The target was a bacterial cupin type-2 domain-containing protein.

Target sequence: MRHVVSMEELIWKPFSVENSNGYEFQFGVVASDFTNAYSVDYVRVAPGGYSPVHIDPDNHAFYFMSGAGTVTIAGKVHAVGPGSIVKIPFGALHSIENTGQEYLVFMTIYDPPRSRG

Starting antibody Fv, with heavy chain (HC) and light chain (LC) each numbered sequentially: VH: EVQLQESGPSLVKPSQTLSLTCSVTGDSVTNDYWSWIRKFPGNKLEYMGYILPSGRTHYHPSLKSRISITRDTSKNQYYLQLNSVTTEDTATYYCASEFSMVWGAGTTVTVSS VL: DIVLTQSPATLSVTPGDSVSLSCRASQSISFELHWYQQKSHESPRLLIKYSSIRESGIPSRFSGSGSGTDFTLSINSVETEDFGMYFCQQTYTGNQTFGGGTKLEIK

Here is the predicted structure of the unmutated complex.
Amino acid sequence: MRHVVSMEELIWKPFSVENSNGYEFQFGVVASDFTNAYSVDYVRVAPGGYSPVHIDPDNHAFYFMSGAGTVTIAGKVHAVGPGSIVKIPFGALHSIENTGQEYLVFMTIYDPPRSRG
Amino acid sequence: EVQLQESGPSLVKPSQTLSLTCSVTGDSVTNDYWSWIRKFPGNKLEYMGYILPSGRTHYHPSLKSRISITRDTSKNQYYLQLNSVTTEDTATYYCASEFSMVWGAGTTVTVSS
Amino acid sequence: DIVLTQSPATLSVTPGDSVSLSCRASQSISFELHWYQQKSHESPRLLIKYSSIRESGIPSRFSGSGSGTDFTLSINSVETEDFGMYFCQQTYTGNQTFGGGTKLEIK
Repeated sequence: MRHVVSMEELIWKPFSVENSNGYEFQFGVVASDFTNAYSVDYVRVAPGGYSPVHIDPDNHAFYFMSGAGTVTIAGKVHAVGPGSIVKIPFGALHSIENTGQEYLVFMTIYDPPRSRG
Repeated sequence: EVQLQESGPSLVKPSQTLSLTCSVTGDSVTNDYWSWIRKFPGNKLEYMGYILPSGRTHYHPSLKSRISITRDTSKNQYYLQLNSVTTEDTATYYCASEFSMVWGAGTTVTVSS
Repeated sequence: DIVLTQSPATLSVTPGDSVSLSCRASQSISFELHWYQQKSHESPRLLIKYSSIRESGIPSRFSGSGSGTDFTLSINSVETEDFGMYFCQQTYTGNQTFGGGTKLEIK
């Protein structure tokens, strides 16, 4: 297990689900080689990018690192940027838009952990 | 409670633009993804696109060259424009919300000369 | 686009029968599958969201199950008001799609 890894060493992979516009992932930044209690991915959304309205089968949290955007949760639109923390409970409808001119970059933490592809 | 109501012409001639209005009550047109869906004769449903809270739009690729979805926040309405219609665009058109999952009653549009 | 295949196309039953309607997705959509009922000249009525969550006001005789690619809507003891069209919808992608529908009709 490597103890220290930089984001620049990892490969951004496109989100495979159609019409998630401009989504890319660095999967398994923290994964089962370290813990089975949670997992962590990095996500970036290109300028003009967005997600569908959806729910997920886990609790997950976002920590926004750069860029500007919105998170819509339970029908309310919230501005996000560097330092924003967003908590998405299991079953909560949500979506994300990049409203800025740069990549919107965030860490996402999953409980229970997601399987790394 | 969110309610949606479609309005517009029931008959449009080929090559013209189909224009429909959705009036939204019980929520702001900026608080959801507001969509248009149509049902063809024979009960086939097609998802056409939506307008996001930011005002950005998403369109089904097959319609992208002809479709426009816009809104007027002061009237709490959003709109469909479909250019260069043909008889194949004859359908019942619905407006719908993505978060609340509510549909309007639908309006039937016939495209014929 | 994700294809949703509903079967059977038509289901003829007597009130009191219990039935199951199938919706199969061409690829995994997790649990983002919704069931609607539509009667003639009415707006679609949401029955079940996210595979198994019954919408408020929907009778308990309706239930849903499944995940991934295979989904089922079950109706215990069909009532006369239940006849009509049933269709599934996936919202896993922004290019949402619908099944072709199942017509539930009186035998």

All structures and outcomes here were computed, and none has been tested experimentally.

## Mutant 1: HC S54Y/F99A

The predicted affinity with HC S54Y/F99A trailed that of the parent, the starting design. S54 in CDR-H2 had hydrogen-bonded to target E97, and F99 in CDR-H3 had packed against target V53, T72, L93 and H94. The mutant could not be placed reliably. Tyrosine may have crowded a short polar contact, and alanine offers little hydrophobic surface, but the two effects could not be separated.

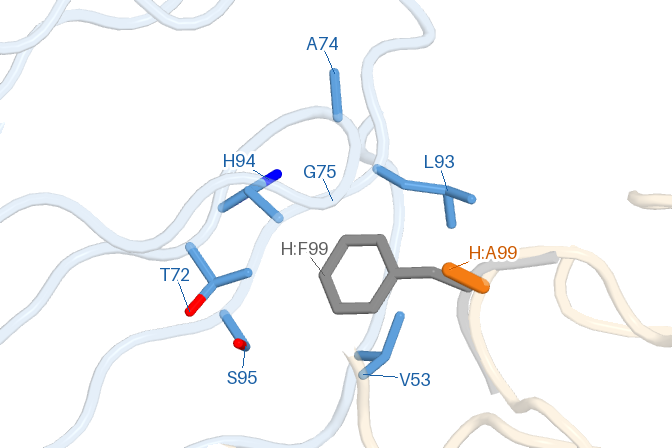
HC F99A, overlaid on the parent's pose near target V53, T72, L93 and H94, with the old side chain gray, the new one orange and target residues blue. Here and below, any dashes link polar atoms that lie close in one sampled model; the text goes by what most predictions agree on, which may be fewer bonds.

## Mutant 2: HC R56V, LC N95Y

Introduced into the parent, HC R56V and LC N95Y produced a predicted loss in binding. R56 in CDR-H2 had lain against target G48 and Y50 and hydrogen-bonded to the target's N98 backbone. N95 in CDR-L3 had hydrogen-bonded to target E18. No dependable pose emerged, and losing either polar contact could have contributed.

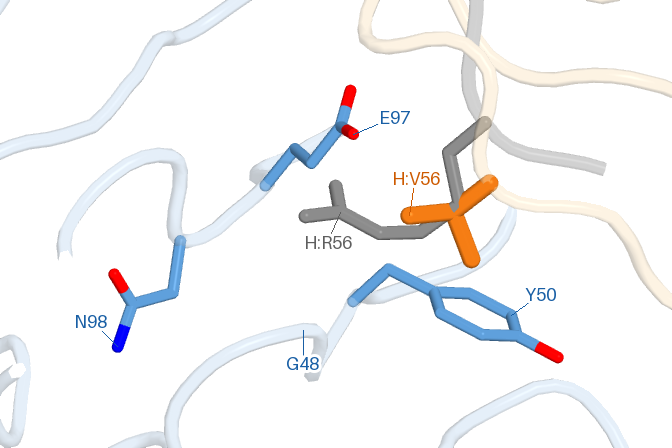
HC R56V with target G48, Y50, E97 and N98.

## Mutant 3: LC G94N

The takeaway for LC G94N was that predicted binding improved. The CDR-L3 glycine had made a backbone-to-backbone hydrogen bond with target E18. Asparagine packed against target Y50 instead, and HC F99 picked up target S95. A side chain able to reach that aromatic ring was apparently worth more than the old bond. This mutant became the parent.

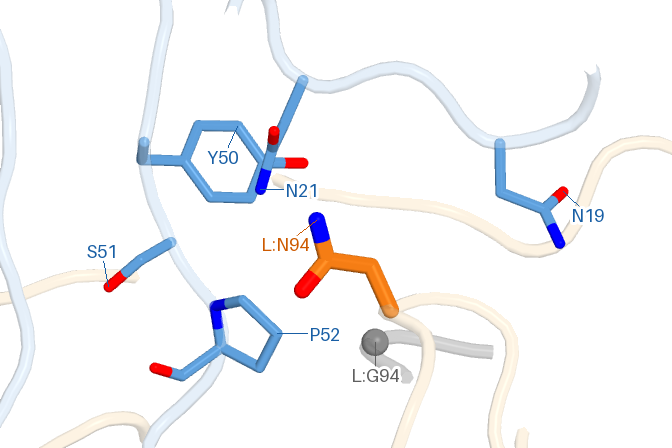
LC G94N with target N19, N21, Y50, S51 and P52.

## Mutant 4: LC T91N

With LC T91N, modelled binding held roughly steady. Threonine at this CDR-L3 position had only grazed target P52, whereas asparagine hydrogen-bonded to the backbone of target V53. An amide suits an exposed backbone group, but the bond may only have repaid the cost of displacing water. The parent was kept.

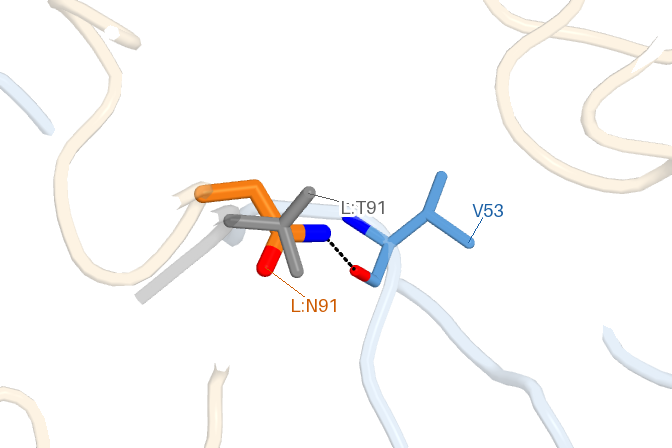
LC T91N beside target V53.

## Mutant 5: HC S54G

With HC S54G in place, the antibody was predicted to bind far worse. S54 had hydrogen-bonded to target E97, on a strand, through both its backbone and its side chain. The glycine mutant had no convincing pose. As this was a lone change, the serine clearly mattered to the prediction, probably because its hydroxyl held the carboxylate and because glycine loosened CDR-H2.

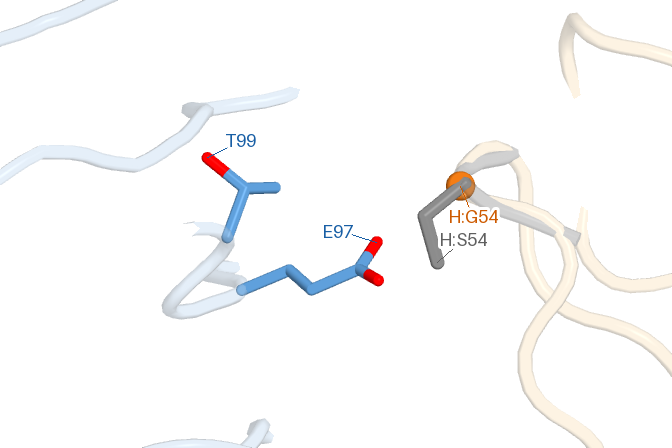
HC S54G with target E97 and T99.

## Mutant 6: HC N31S/L52G/H58F

Once HC N31S/L52G/H58F was in the sequence, expected affinity was much lower. N31 in CDR-H1 had only skimmed target T72, G75 and V77. In CDR-H2, L52 had packed against target Y50 and E97, and H58 had both packed against and hydrogen-bonded to that tyrosine. The mutant's position was uncertain. Glycine removes the packing and phenylalanine cannot make that bond, so these were the likelier causes, though neither was tested alone.

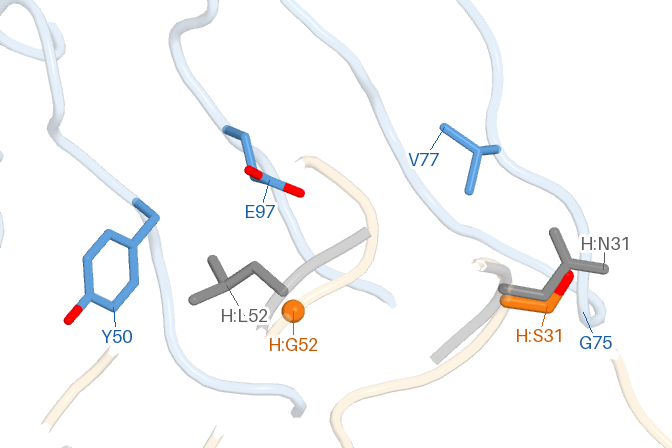
HC N31S/L52G, overlaid on the parent's pose, with target Y50, G75, V77 and E97.

## Mutant 7: HC Y50G, LC E32R/T93R

The computed affinity with HC Y50G and LC E32R/T93R fell far short of the parent's. HC Y50 in CDR-H2 had packed against the target's own Y50. LC E32 in CDR-L1 had brushed target V53, H54 and I55, and LC T93 in CDR-L3 had rested on target N19. No reliable complex was found. Deleting a ring could leave a cavity, and the long, charged arginines may have fitted poorly.

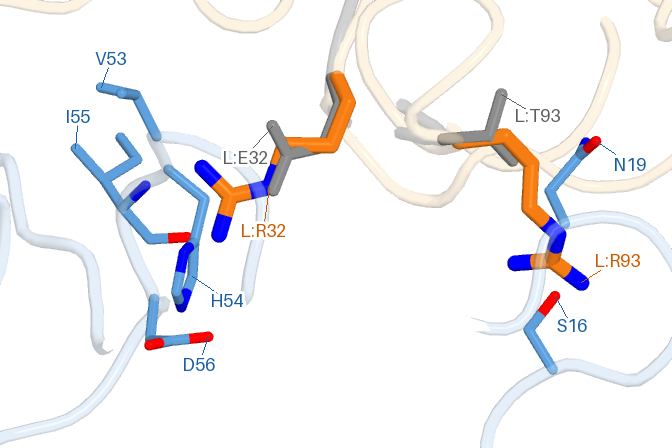
LC E32R/T93R, overlaid on the parent's pose, with target S16, N19 and V53 to D56.

## Mutant 8: HC N31Y/F99P, LC Y50R

Added to the parent, HC N31Y/F99P and LC Y50R caused a large drop in predicted binding. HC N31 had been marginal, but HC F99 had covered the patch around target V53 and L93, and LC Y50 in CDR-L2 had packed against target I55 and L93. The mutant did not dock convincingly. Plausibly, this largely nonpolar surface missed the aromatic rings, and proline may also have distorted CDR-H3.

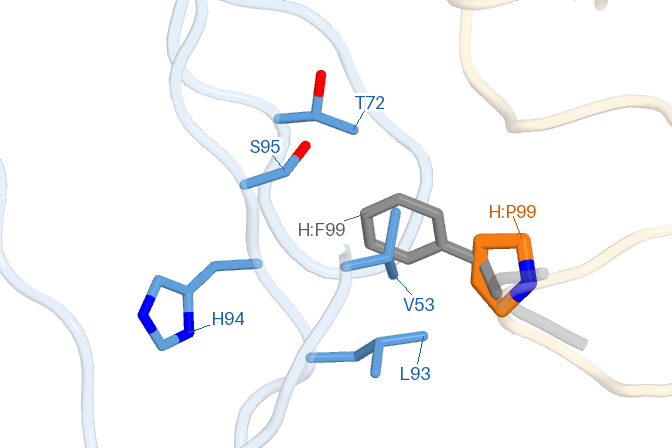
HC F99P with target V53, T72, L93, H94 and S95.

## Mutant 9: LC Y50F/Q96K

For LC Y50F/Q96K, the prediction was better binding. F50 kept the tyrosine's contacts with target I55 and L93 and added target H54, while HC F99 lost touch with target S95. Position 96 in CDR-L3 had no lasting contact as either residue. A ring without the hydroxyl may have suited this greasy spot, although an indirect effect of the lysine could not be excluded. Both changes were carried forward.

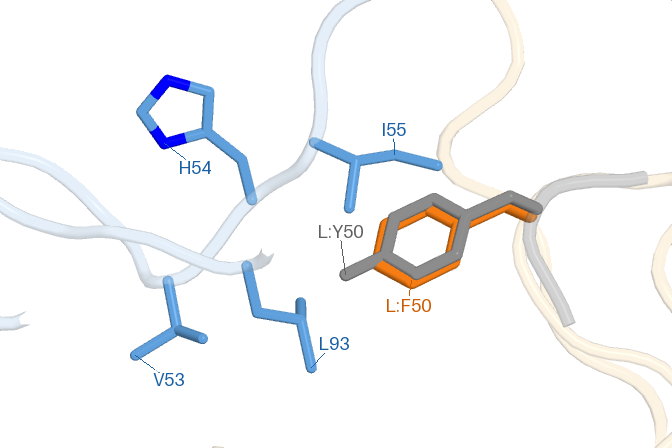
LC Y50F with target V53, H54, I55 and L93.

## Mutant 10: LC I53T

LC I53T left predicted binding about level with the parent. The CDR-L2 isoleucine had made only glancing contact with target I55, and threonine made none that persisted. Elsewhere, HC S54 gained a backbone hydrogen bond to target E97. LC position 53 seemed too peripheral to matter much, and the change was dropped.

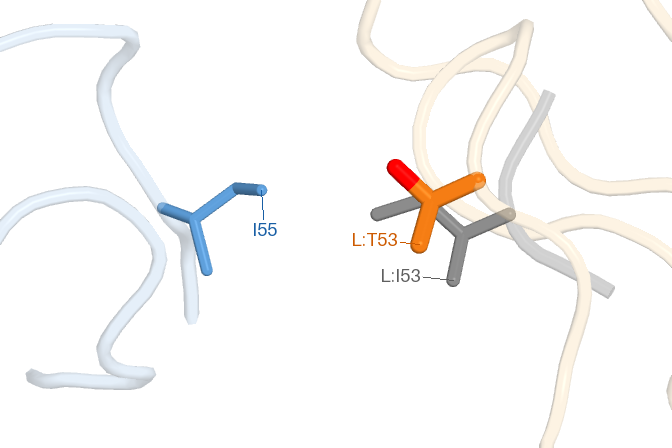
LC I53T beside target I55.

## Mutant 11: HC T57L, LC T91N

Carrying HC T57L and LC T91N, the antibody was expected to bind better. N91 again traded a faint contact with target P52 for a hydrogen bond to the target's V53 backbone. HC position 57 in CDR-H2 stayed off the target. HC F99 regained target S95, and LC Y92 packed against target F15. Because T91N had been neutral in an earlier parent, the gain may have needed the leucine or the newer background; the contacts did not settle which. This became the parent.

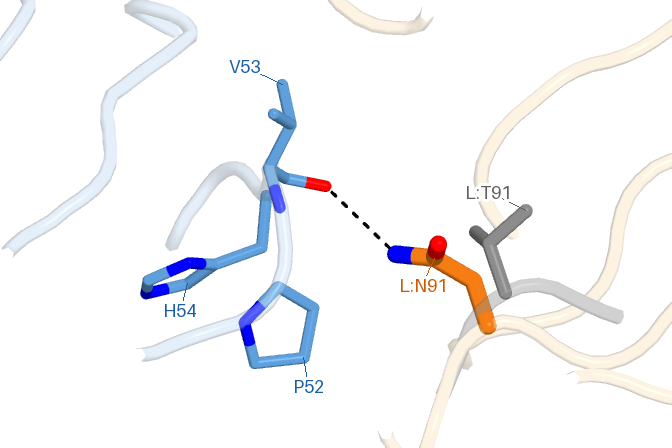
LC T91N with target P52, V53 and H54.

## Mutant 12: HC E98L/F99Y, LC N94G

With HC E98L/F99Y and LC N94G in the sequence, modelled affinity was far lower. E98 in CDR-H3 had packed against target V53, next to F99 on its patch. LC N94 had by now been hydrogen-bonding to target S20 and packing against target S20 and Y50. No trustworthy pose remained. The reversion undid an earlier gain, and tyrosine may have pushed a hydroxyl into a snug site, but no single change could be blamed.

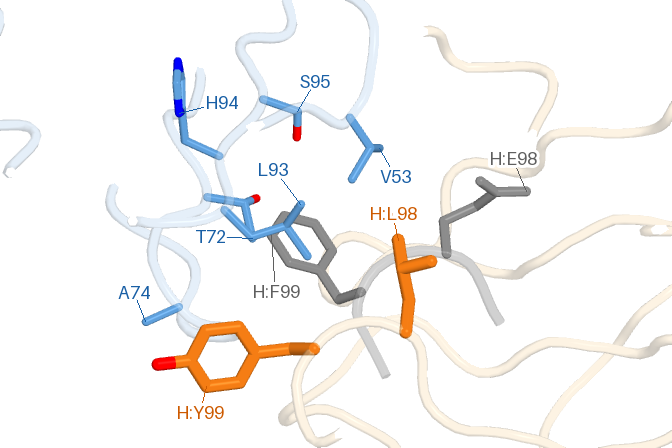
HC E98L/F99Y with target V53, T72, L93, H94 and S95.

## Mutant 13: LC T93F

The predicted affinity with LC T93F roughly equalled the parent's. Threonine had just reached target S20, while phenylalanine packed against target N19. The loop had room for a ring, but laying it on a polar side chain apparently earned little. The parent stayed.

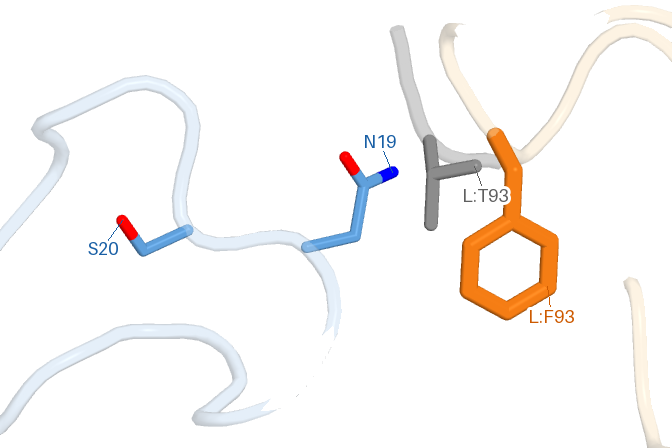
LC T93F with target N19 and S20.

## Mutant 14: LC Y92K

Put into the parent, LC Y92K produced no real change in computed binding. The CDR-L3 tyrosine had packed against target F15, whereas lysine only brushed target F15 and P52. That aromatic pairing therefore looked dispensable in this background. The change was not kept.

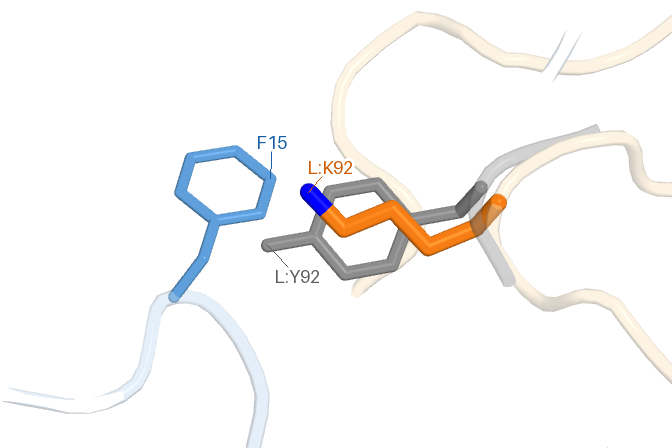
LC Y92K beside target F15.

## Mutant 15: HC E98Q

The upshot of HC E98Q was improved predicted binding. Both residues packed against target V53, so the contacts did not explain it. Glutamine keeps glutamate's shape without its charge, and is probably less costly to bury beside a valine. This mutant became the parent.

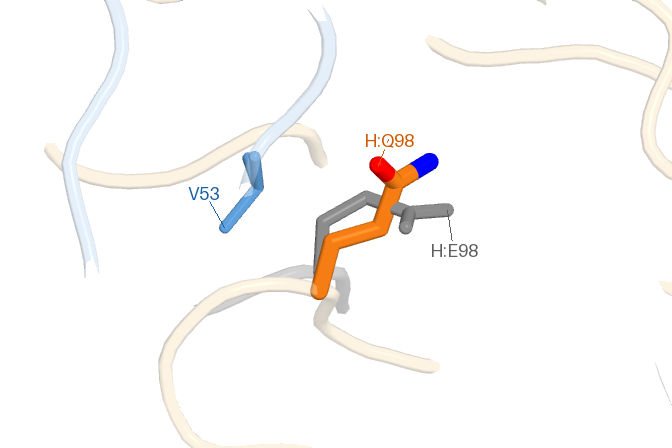
HC E98Q beside target V53.

## Mutant 16: HC R56L, LC E32S/T93F

With HC R56L and LC E32S/T93F, predicted binding improved over the parent. R56 had formed a salt bridge with target E97, hydrogen-bonded to the target's G48 and N98 backbones, and packed against target G48 and Y50. Leucine kept only the G48 packing. S32 gave up the glutamate's light contact with target H54 and I55.

Meanwhile, F93 spread over target F15, S16 and N19, where threonine had merely grazed N19. LC Y92 and N94 gained backbone hydrogen bonds to target N21, N94 bonded to the target's Y50 backbone, and LC Q27 left target E18. A better-seated CDR-L3 may have outweighed the arginine's losses, but T93F alone had been neutral earlier, so the credit belonged to the set. All three changes were kept.

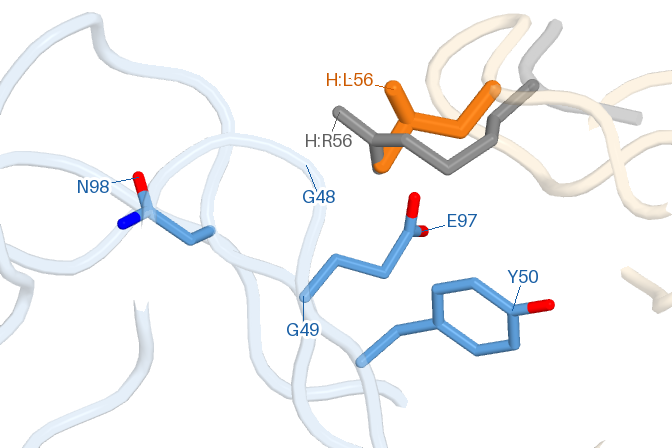
HC R56L with target G48, G49, Y50, E97 and N98.

## Mutant 17: LC F31S

With LC F31S in place, the antibody was predicted to bind about the same. The CDR-L1 phenylalanine had packed against target I55 and P57, and serine made no stable contact. HC Y50 gained a hydrogen bond to target Y50, which may have compensated, or the ring may have contributed little. The parent was retained.

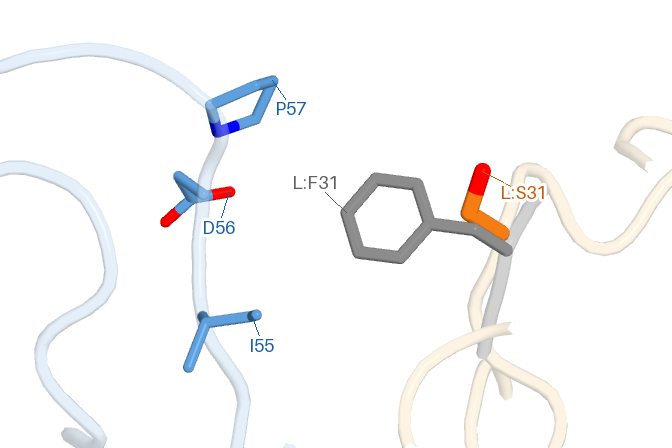
LC F31S with target I55, D56 and P57.

## The best design and what the predictions favored

Mutant 16 was the best overall, with a confidently modelled interface and far better predicted binding than the start. It carried HC R56L/T57L/E98Q and LC E32S/Y50F/T91N/T93F/N94 in place of G94/Q96K, that last CDR-L3 pair being G94N/Q96K.

Final sequence: VH: EVQLQESGPSLVKPSQTLSLTCSVTGDSVTNDYWSWIRKFPGNKLEYMGYILPSGLLHYHPSLKSRISITRDTSKNQYYLQLNSVTTEDTATYYCASQFSMVWGAGTTVTVSS VL: DIVLTQSPATLSVTPGDSVSLSCRASQSISFSLHWYQQKSHESPRLLIKFSSIRESGIPSRFSGSGSGTDFTLSINSVETEDFGMYFCQQNYFNNKTFGGGTKLEIK

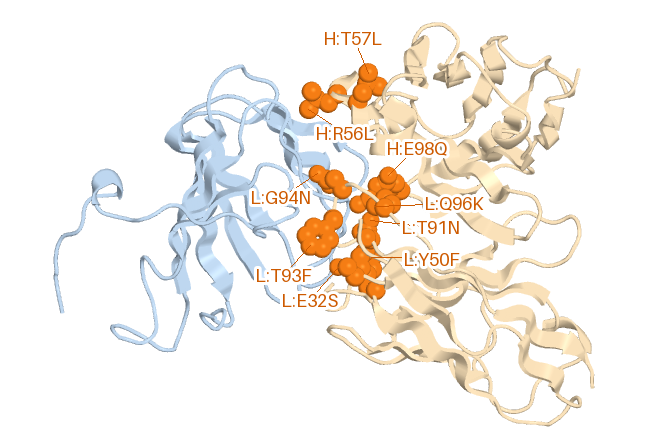
The final complex, with the target pale blue, the antibody pale orange and side chains that differ from the start as orange spheres.

The predictions favored nonpolar rings on the surface around target V53, I55 and L93, supplied by HC F99 and LC F50, with neutral glutamine beside them at HC 98. Target Y50 was surrounded by HC Y33, Y50, L52 and H58 and LC N94. HC Y33, never varied, also hydrogen-bonded to target S95 and the target's S51 backbone.

For polar contacts, the predictions favored serine at HC 54 facing target E97 and asparagine at LC 94 facing target N21 and Y50. Asparagine at LC 91 and phenylalanine at LC 93 appeared in improved mutants only alongside other changes. LC 31, 53 and 92 tolerated substitution, and the salt bridge from HC 56 was not essential.

The clearest thing to avoid was glycine at HC 54. Every mutant that replaced HC F99, stripped HC Y50 or L52 to glycine, or put arginine at LC 32, 50 or 93 was also predicted to bind worse, though each carried other changes too.